# Editing a nanobody against gamma-L-glutamyl-butirosin B gamma-glutamyl cyclotransferase

The target is gamma-L-glutamyl-butirosin B gamma-glutamyl cyclotransferase, an enzyme from Bacillota. Its binding site combines a lysine-rich helix with a neighbouring patch of aromatic and polar residues.

Target sequence: MTKKIFVYGSLMEDLFNHEKYLKGKVISRKYARTKGELYHLTKCGYPAMIEGTDYICGELIEVCDYENTLKELDAMEHFFGEGNPNNEYNRKIIKVQLLDNGKEELANAYIYNAKDMLELKQNNPYIKNGDWRSFLEKKKLQIKALA

Starting nanobody: QVQLVESGGGLVQAGDSLRLSCAASGRAIGQSTFAWFRQAPGKEREFVAAIIWFADVTYYADSVRGRFTISKDNAKNTVNLRMNSLKSEDTAIYYCAATPATDVELIRGPESYSYWGQGTQVTVSS

Computed backbone of the complex, before any changes:
């Protein structure tokens, strides 16, 4: 049973929810990727990973106090249990590939529970390179240029 | 996904300074724009100032530019409004609001904000 988590959004190092939920708890962090498609949810301000054949960049983390940390992340991601139709994200075990050595590992990740796939794809920017951190940095630069 | 609570209002004299604070909670704070609006009796809510949290970009209504400063505190998860050189026309209920929008035209309009605090009264006497 894996005790590692793949994070690809606001829980990544130096991003807002990393400070709130993971500060002082990360034992190890490695850059990793997984297969999928990544969208930015414009009305929510956070990303959505769904199944797909592109690559999503993220971080494979190991945390202390794993069971309590996972309960807090489940609550934050609105994961109420496997198979619950009201889940905003579904926590699933996925395969990730470490960027430094190419090895594959299993990790828990939060997969977006799209209620309407067409609405998701039509109304939200697709993040082609799967890198939400760089998407945010580009958005920040664009906002500053217009200010 | 964001909850907001204002504090720091009160009764002050013209020319005084006052600091309002907006305590924010929720998972979307880092990707939100926060704004202060105010509403004087018999008037519509009016834009005062905004900050786009992750970008540190600020906007001000012309009536407050140079006198008011909006800022954020990452440690406390607060959005603050320092109000200097207060005038009687600054008397209003001040509201904190949040939106994921970052477009300047949307940021100035109250209809673009989904989350609101309950407001704090600022009264400036001469």
């Amino acid at each position: 049973m894996t005790k590692k988590i793949f994070v690809y959004g606001s829980l990544m190092e130096d991003l807002f929810n990393h400070e709130k939920y993971l500060k002082g708890k990360v034992i190890s962090r490695k850059y990793a990727r997984t297969k999928g498609e990544l969208y930015h949810l414009t009305k929510c301000g956070y990303p959505a990973m769904i199944e797909g054949t592109d690559y999503i960049c993220g971080e494979l983390i190991e945390v202390c106090d794993y069971e309590n940390t996972l309960k807090e992340l489940d609550a934050m991601e609105h994961f109420f249990g496997e198979g619950n139709p009201n889940n905003e994200y579904n926590r699933k075990i996925i395969k990730v590939q470490l960027l430094d050595n190419g090895k594959e590992e299993l990790a828990n990740a939060y997969i977006y529970n799209a209620k309407d796939m067409l609405e998701l794809k039509q109304n939200n920017p697709y993040i082609k390179n799967g890198d939400w951190r760089s998407f945010l940095e580009k958005k920040k630069l664009q906002i500053k240029a217009l200010a | 996904q964001v909850q907001l609570v204002e504090s720091g209002g009160g009764l002050v004299q013209a020319g005084d300074s006052l600091r309002l604070s907006c305590a924010a909670s929720g998972r979307a704070i880092g990707q939100s724009t926060f704004a202060w609006f105010r509403q004087a009796p018999g008037k519509e809510r009016e834009f005062v100032a905004a900050i786009i949290w992750f970008a540190d970009v600020t906007y001000y209504a012309d009536s407050v530019r140079g006198r008011f400063t909006i800022s954020k505190d990452n440690a406390k998860n607060t959005v603050n409004l320092r109000m200097n050189s207060l005038k009687s026309e600054d008397t209003a209920i001040y509201y904190c609001a949040a939106t994921p929008a970052t477009d300047v035209e949307l940021i100035r309009g109250p209809e673009s904000y989904s989350y609101w605090g309950q407001g704090t009264q600022v009264t400036v006497s001469s």

Numbering runs sequentially along each chain, without an antibody scheme. The nanobody's three binding loops are CDR1, CDR2 and CDR3. Every structure and change in binding here comes from computation, not experiment. Each round edits the template, the best design so far, and is compared with it.

## Round 1: Ile52Trp and Ala55Asp

In CDR2, Ile52 rests against the target's Ile143, and Ala55 against Lys140 and Ile143. The edits are predicted to be very harmful, leaving no reliable binding arrangement. Tryptophan may be too bulky here, or aspartate ill suited to the nonpolar Ile143.

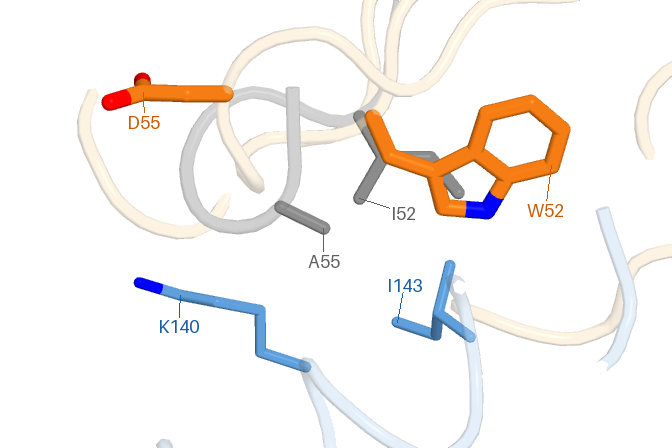
Ile52Trp and Ala55Asp overlaid on the template's pose near target Lys140 and Ile143, with old side chains gray, new ones orange and target residues blue. The close-ups each come from a single predicted structure, whose polar contacts are dashed; a bond that most other predictions lack is treated as absent in the text.

## Round 2: Gln31Thr and Phe54Leu

Gln31 in CDR1 touches target Gly45 and Trp132, while Phe54 in CDR2 lies across Lys139, Lys140 and Ile143. The modelled interface improves greatly, and this design becomes the template.

Thr31 contacts Phe16 and Gly45 and hydrogen-bonds to the Gly45 backbone. Leu54 keeps both lysines but releases Ile143. Elsewhere, the binder's Ala55 gains Lys144 and its Ile29 loses Phe16. Threonine plausibly fits by offering both a hydroxyl and a methyl group, though either edit could drive the gain.

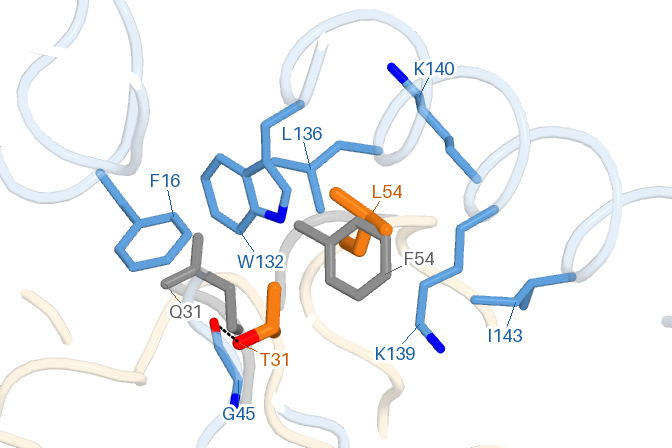
Gln31Thr and Phe54Leu with target Phe16, Gly45, Trp132, Lys139, Lys140 and Ile143.

## Round 3: Arg27His and Ala28Phe

Arg27 in CDR1 forms a salt bridge with target Glu88, hydrogen-bonds to Asn17, Tyr46 and the Met76 backbone, and leans on Tyr46, Met76 and His78. Its neighbour Ala28 grazes Phe16 and Cys44. The predicted effect is strongly negative.

His27 touches Tyr46, Met76 and Tyr89 but retains only the hydrogen bond to Met76. Phe28 meets Phe16, which probably cannot repay the loss of arginine's reach and charge.

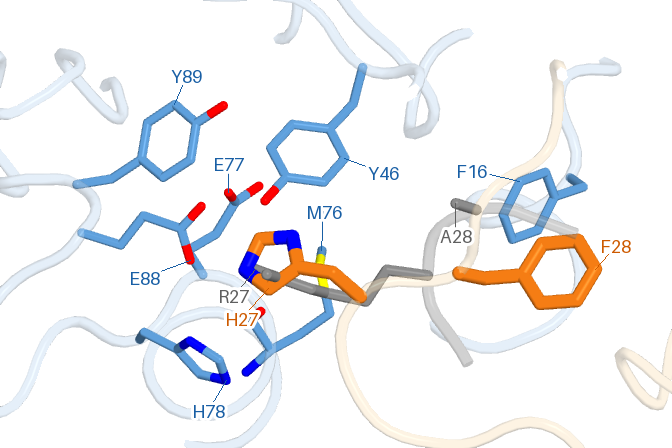
Arg27His and Ala28Phe with target Phe16, Tyr46, Met76, Glu88 and Tyr89.

## Round 4: Leu54Trp and Ala55Arg

Leu54 lies against target Lys139 and Lys140, and Ala55 against Ile143 and Lys144. The modelled interaction gets much weaker, and the nanobody's placement becomes uncertain. Two large side chains may crowd the helix, and arginine brings positive charge close to its lysines.

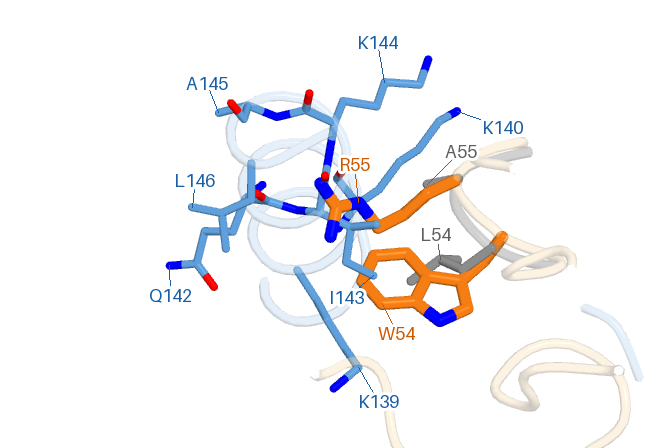
Leu54Trp and Ala55Arg overlaid on the template's pose beside target Lys139, Lys140, Ile143 and Lys144.

## Round 5: Thr31Ser and Thr102Met

Thr31 bridges target Phe16 and Gly45, while Thr102 in CDR3 touches Ile143. The pair is predicted to diminish binding sharply, and no dependable complex emerges. Serine keeps the hydroxyl but lacks a methyl that may aid packing; methionine may be too long for its space.

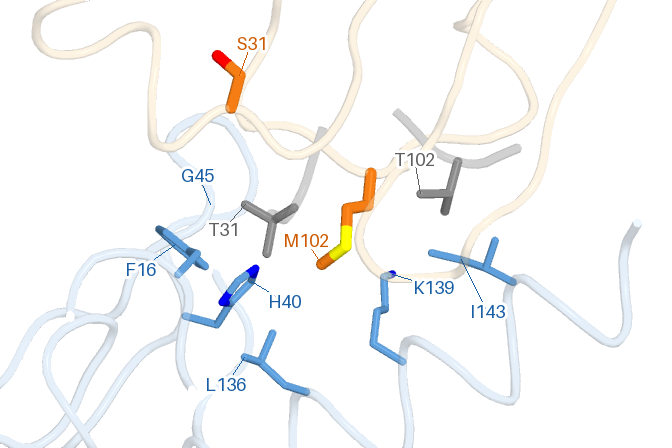
Thr31Ser and Thr102Met with target Phe16, Gly45, Lys139 and Ile143.

## Round 6: Arg27Gln and Leu54Phe

Arg27 holds its polar network around target Tyr46 and Glu88, and Leu54 contacts Lys139 and Lys140. The modelled interface deteriorates severely, with no trustworthy pose. Phe54 was compatible with a bound pose at the start, so suspicion falls more on glutamine, which cannot form a salt bridge.

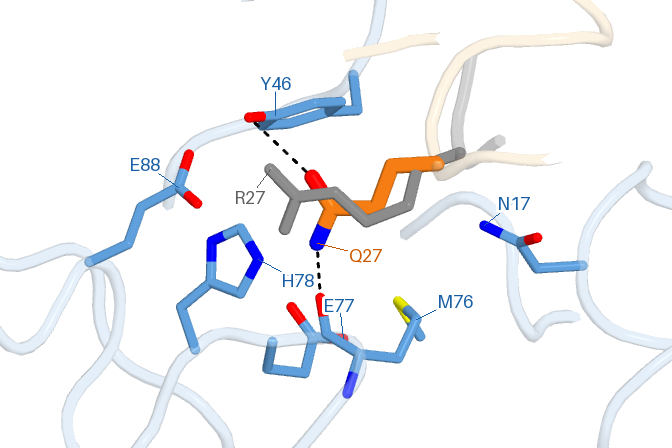
Arg27Gln with target Asn17, Tyr46, Met76 and Glu88.

## Round 7: Gly26Ser and Gly109Pro

Gly26 in CDR1 just brushes target Asn17; Gly109 in CDR3 has no lasting target contact. The edits are predicted to boost binding, and both enter the template.

Neither new residue steadily touches the target. However, the binder's Ile29 regains Phe16, Pro100 reaches Cys44, and Thr102 hydrogen-bonds to Lys139. Replacing glycine restricts backbone motion, so the benefit may come from better-organized loops.

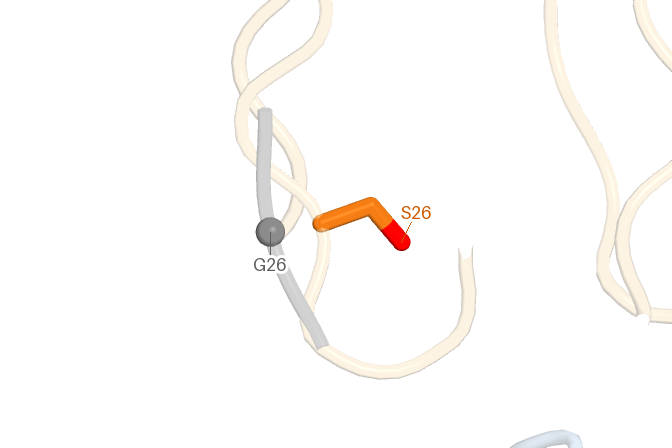
Gly26Ser, with no target residue near enough to be drawn.

## Round 8: Thr31Gly and Leu54Phe

In this template, Thr31 touches target Phe16, Gly45 and Trp132 and hydrogen-bonds to Gly45, while Leu54 meets Lys139 and Lys140. The predicted effect is negative and large.

Gly31 loses the hydrogen bond and only skims Phe16 and Gly45. The binder's Ala28, Ile29 and Ala55 each lose a contact too. Phe54 adds Leu136 and Ile143, and Arg27 gains a salt bridge with Glu77, but these apparently do not offset a loosened CDR1.

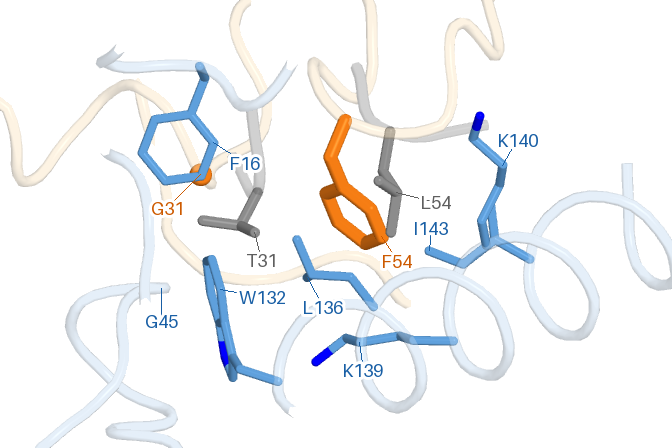
Thr31Gly and Leu54Phe with target Phe16, Gly45, Leu136, Lys139, Lys140 and Ile143.

## Round 9: Ala101Tyr and Pro110Arg

Neither Ala101 nor Pro110, both in CDR3, makes a persistent target contact. The modelled interaction gets stronger, and the variant takes over as template.

Tyr101 reaches target Thr42, Arg110 stays out of steady contact, and Pro100 gives up Cys44. The aromatic ring may usefully extend the interface, although an indirect contribution from Arg110 is possible.

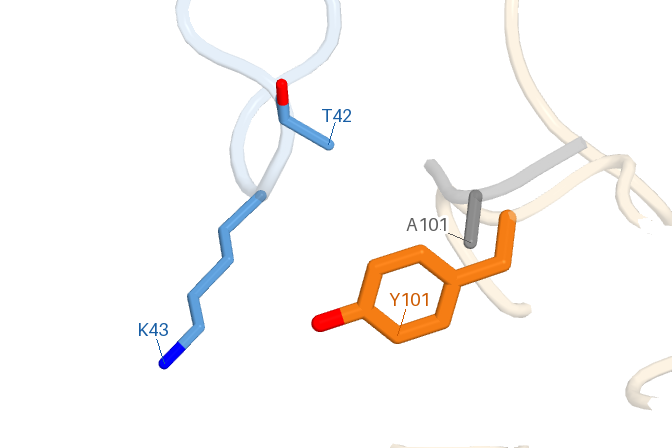
Ala101Tyr beside target Thr42 and Lys43.

## Round 10: Thr31His and Pro100Gln

Thr31 sits against target Phe16 and Gly45, and Pro100 in CDR3 against Lys43. These edits are predicted to be highly harmful, leaving the binding geometry unresolved. Histidine may not fit threonine's niche, and removing proline could slacken CDR3.

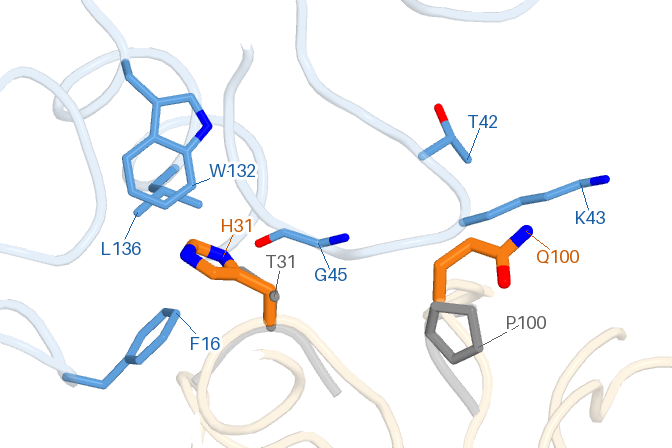
Thr31His and Pro100Gln with target Phe16, Thr42, Lys43 and Gly45.

## Round 11: Ser26Arg and Tyr59Phe

Ser26 lightly touches target Asn17, as Tyr59 in CDR2 does Ala147. The modelled interface deteriorates greatly. Neither replacement holds a steady contact, while Arg27 gains a hydrogen bond to target His78. These small contact changes do not explain the drop.

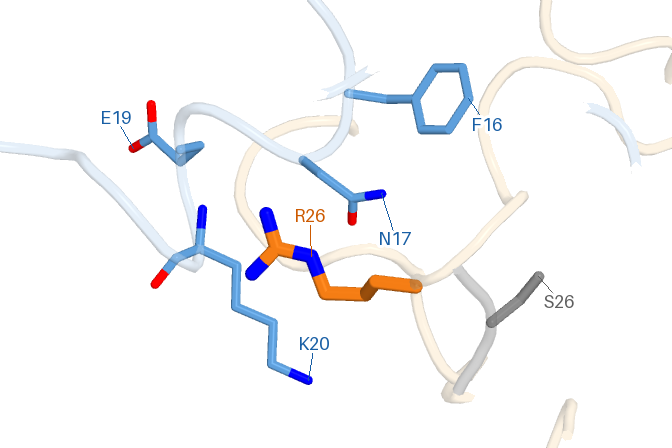
Ser26Arg near target Phe16, Asn17, Glu19 and Lys20.

## Round 12: Gly30Val and Tyr101Asn

Gly30 in CDR1 grazes target Phe16, and Tyr101 rests on Thr42. The pair is predicted to diminish binding substantially. Val30 makes fuller contact with Phe16, but Asn101 loses Thr42. The missing ring could matter, as could a backbone shape that glycine adopts more easily than valine.

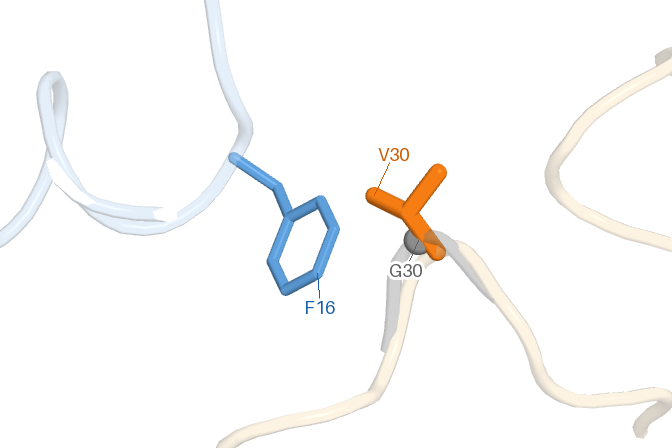
Gly30Val beside target Phe16.

## Round 13: Gly30Met and Tyr59Leu

Gly30 and Tyr59 make only glancing contact with target Phe16 and Ala147, respectively. The modelled interaction gets far weaker.

Met30 reaches Leu15 and Phe16, while Leu59 has no stable contact. The binder's Thr31 loses Phe16 and its Tyr101 loses Thr42, suggesting that a side chain at position 30 may displace existing contacts.

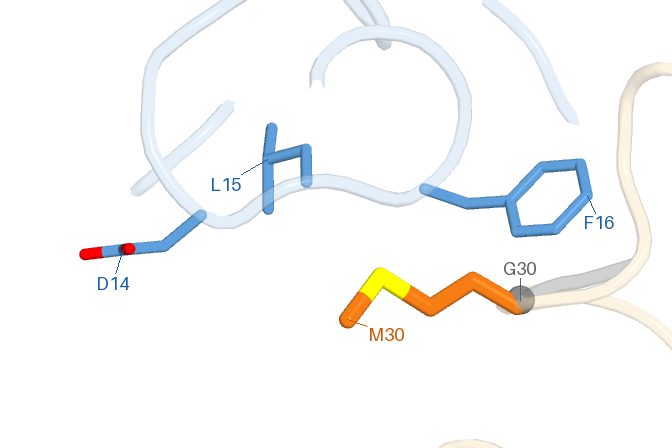
Gly30Met with target Asp14, Leu15 and Phe16.

## Round 14: Arg27Ala and Thr102Val

Arg27 engages target Asn17, Tyr46, Met76 and Glu88; Thr102 touches Ile143. The predicted effect is heavily negative, and the model finds no convincing pose. Valine roughly preserves threonine's shape, so removing arginine's side-chain network is the likelier cause.

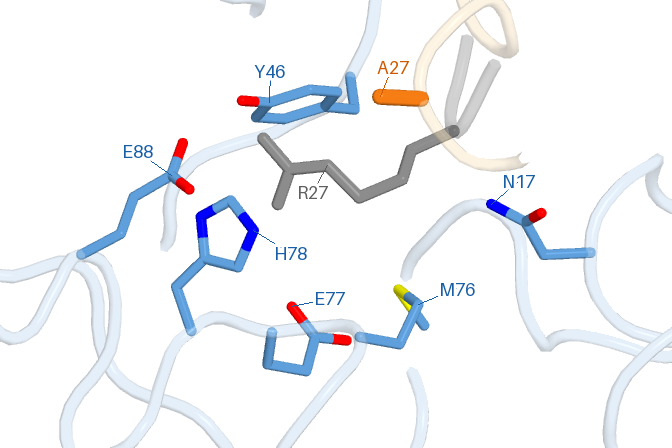
Arg27Ala overlaid on the template's pose near target Asn17, Tyr46, Met76 and Glu88.

## Round 15: Thr31Leu and Leu54Tyr

Thr31 hydrogen-bonds to target Gly45 beside Phe16, and Leu54 lies along Lys139 and Lys140. The modelled interface deteriorates drastically, with no clear docking position. Leucine cannot supply a side-chain hydrogen bond, and tyrosine may fit the helix less well.

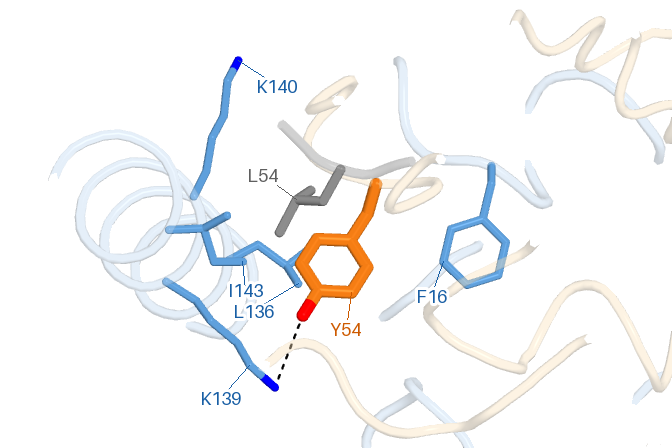
Leu54Tyr with target Phe16, Leu136, Lys139, Lys140 and Ile143.

## Round 16: Arg27Val and Pro100Arg

Arg27 pairs with target Glu88 within its hydrogen-bond network, while Pro100 touches Lys43. The edits are predicted to be very harmful, and the bound arrangement is again uncertain. Valine lacks the length and charge to engage Glu88, and Arg100 may be repelled by Lys43.

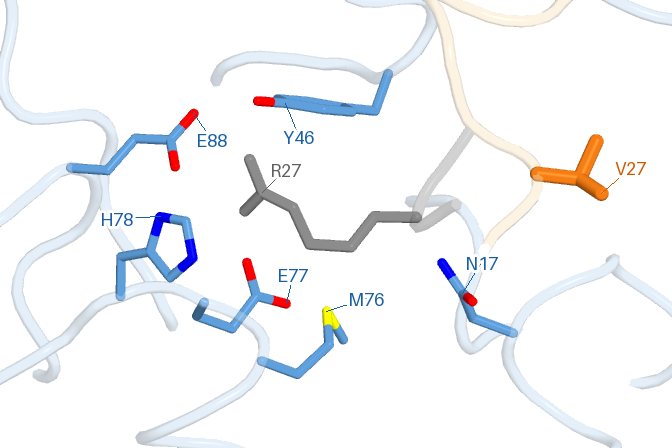
Arg27Val overlaid on the template's pose near target Asn17, Tyr46, Met76 and Glu88.

## The resulting design

The best design is the template from round 9, carrying Gly26Ser, Gln31Thr, Phe54Leu, Ala101Tyr, Gly109Pro and Pro110Arg. It is predicted to bind far better than the starting nanobody, through a confidently modelled interface.

Final sequence: QVQLVESGGGLVQAGDSLRLSCAASSRAIGTSTFAWFRQAPGKEREFVAAIIWLADVTYYADSVRGRFTISKDNAKNTVNLRMNSLKSEDTAIYYCAATPYTDVELIRPRESYSYWGQGTQVTVSS

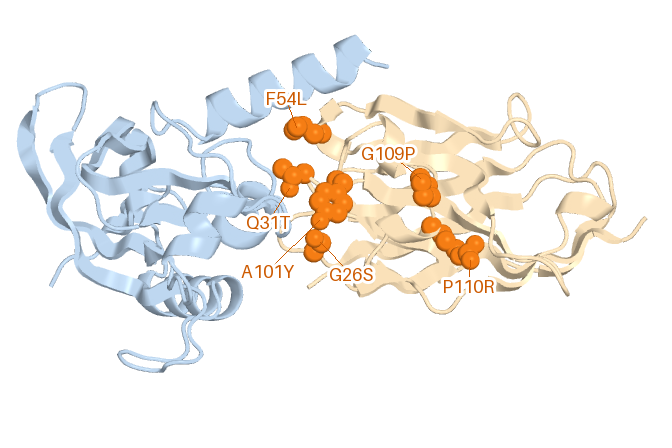
The whole final complex, with the target pale blue, the nanobody pale orange and side chains that differ from the start as orange spheres.

## What this target wants from a binder

Because edits came in pairs, preferences at single positions remain inferences. In CDR1, the predictions favor arginine at 27, long and charged enough to link target Tyr46, Met76 and Glu88. They also favor threonine at 31, whose compact side chain meets Phe16 and hydrogen-bonds to the Gly45 backbone. Ala28 and Ile29 add nonpolar contact with the same two target residues.

Along the target helix from Lys139 to Ala147, the predictions favor small or medium aliphatic side chains: the binder's Ile52, Leu54, Ala55 and Val57. In CDR3, they favor Pro100 against target Lys43, Tyr101 against Thr42 and Thr102 against Ile143. Ser26, Pro109 and Arg110 may help indirectly.

The predictions argue against replacing Arg27 or Thr31, putting aromatic bulk or charge against the helix, and adding a large nonpolar side chain at position 30. Extra contacts at one residue can accompany a weaker predicted interface overall.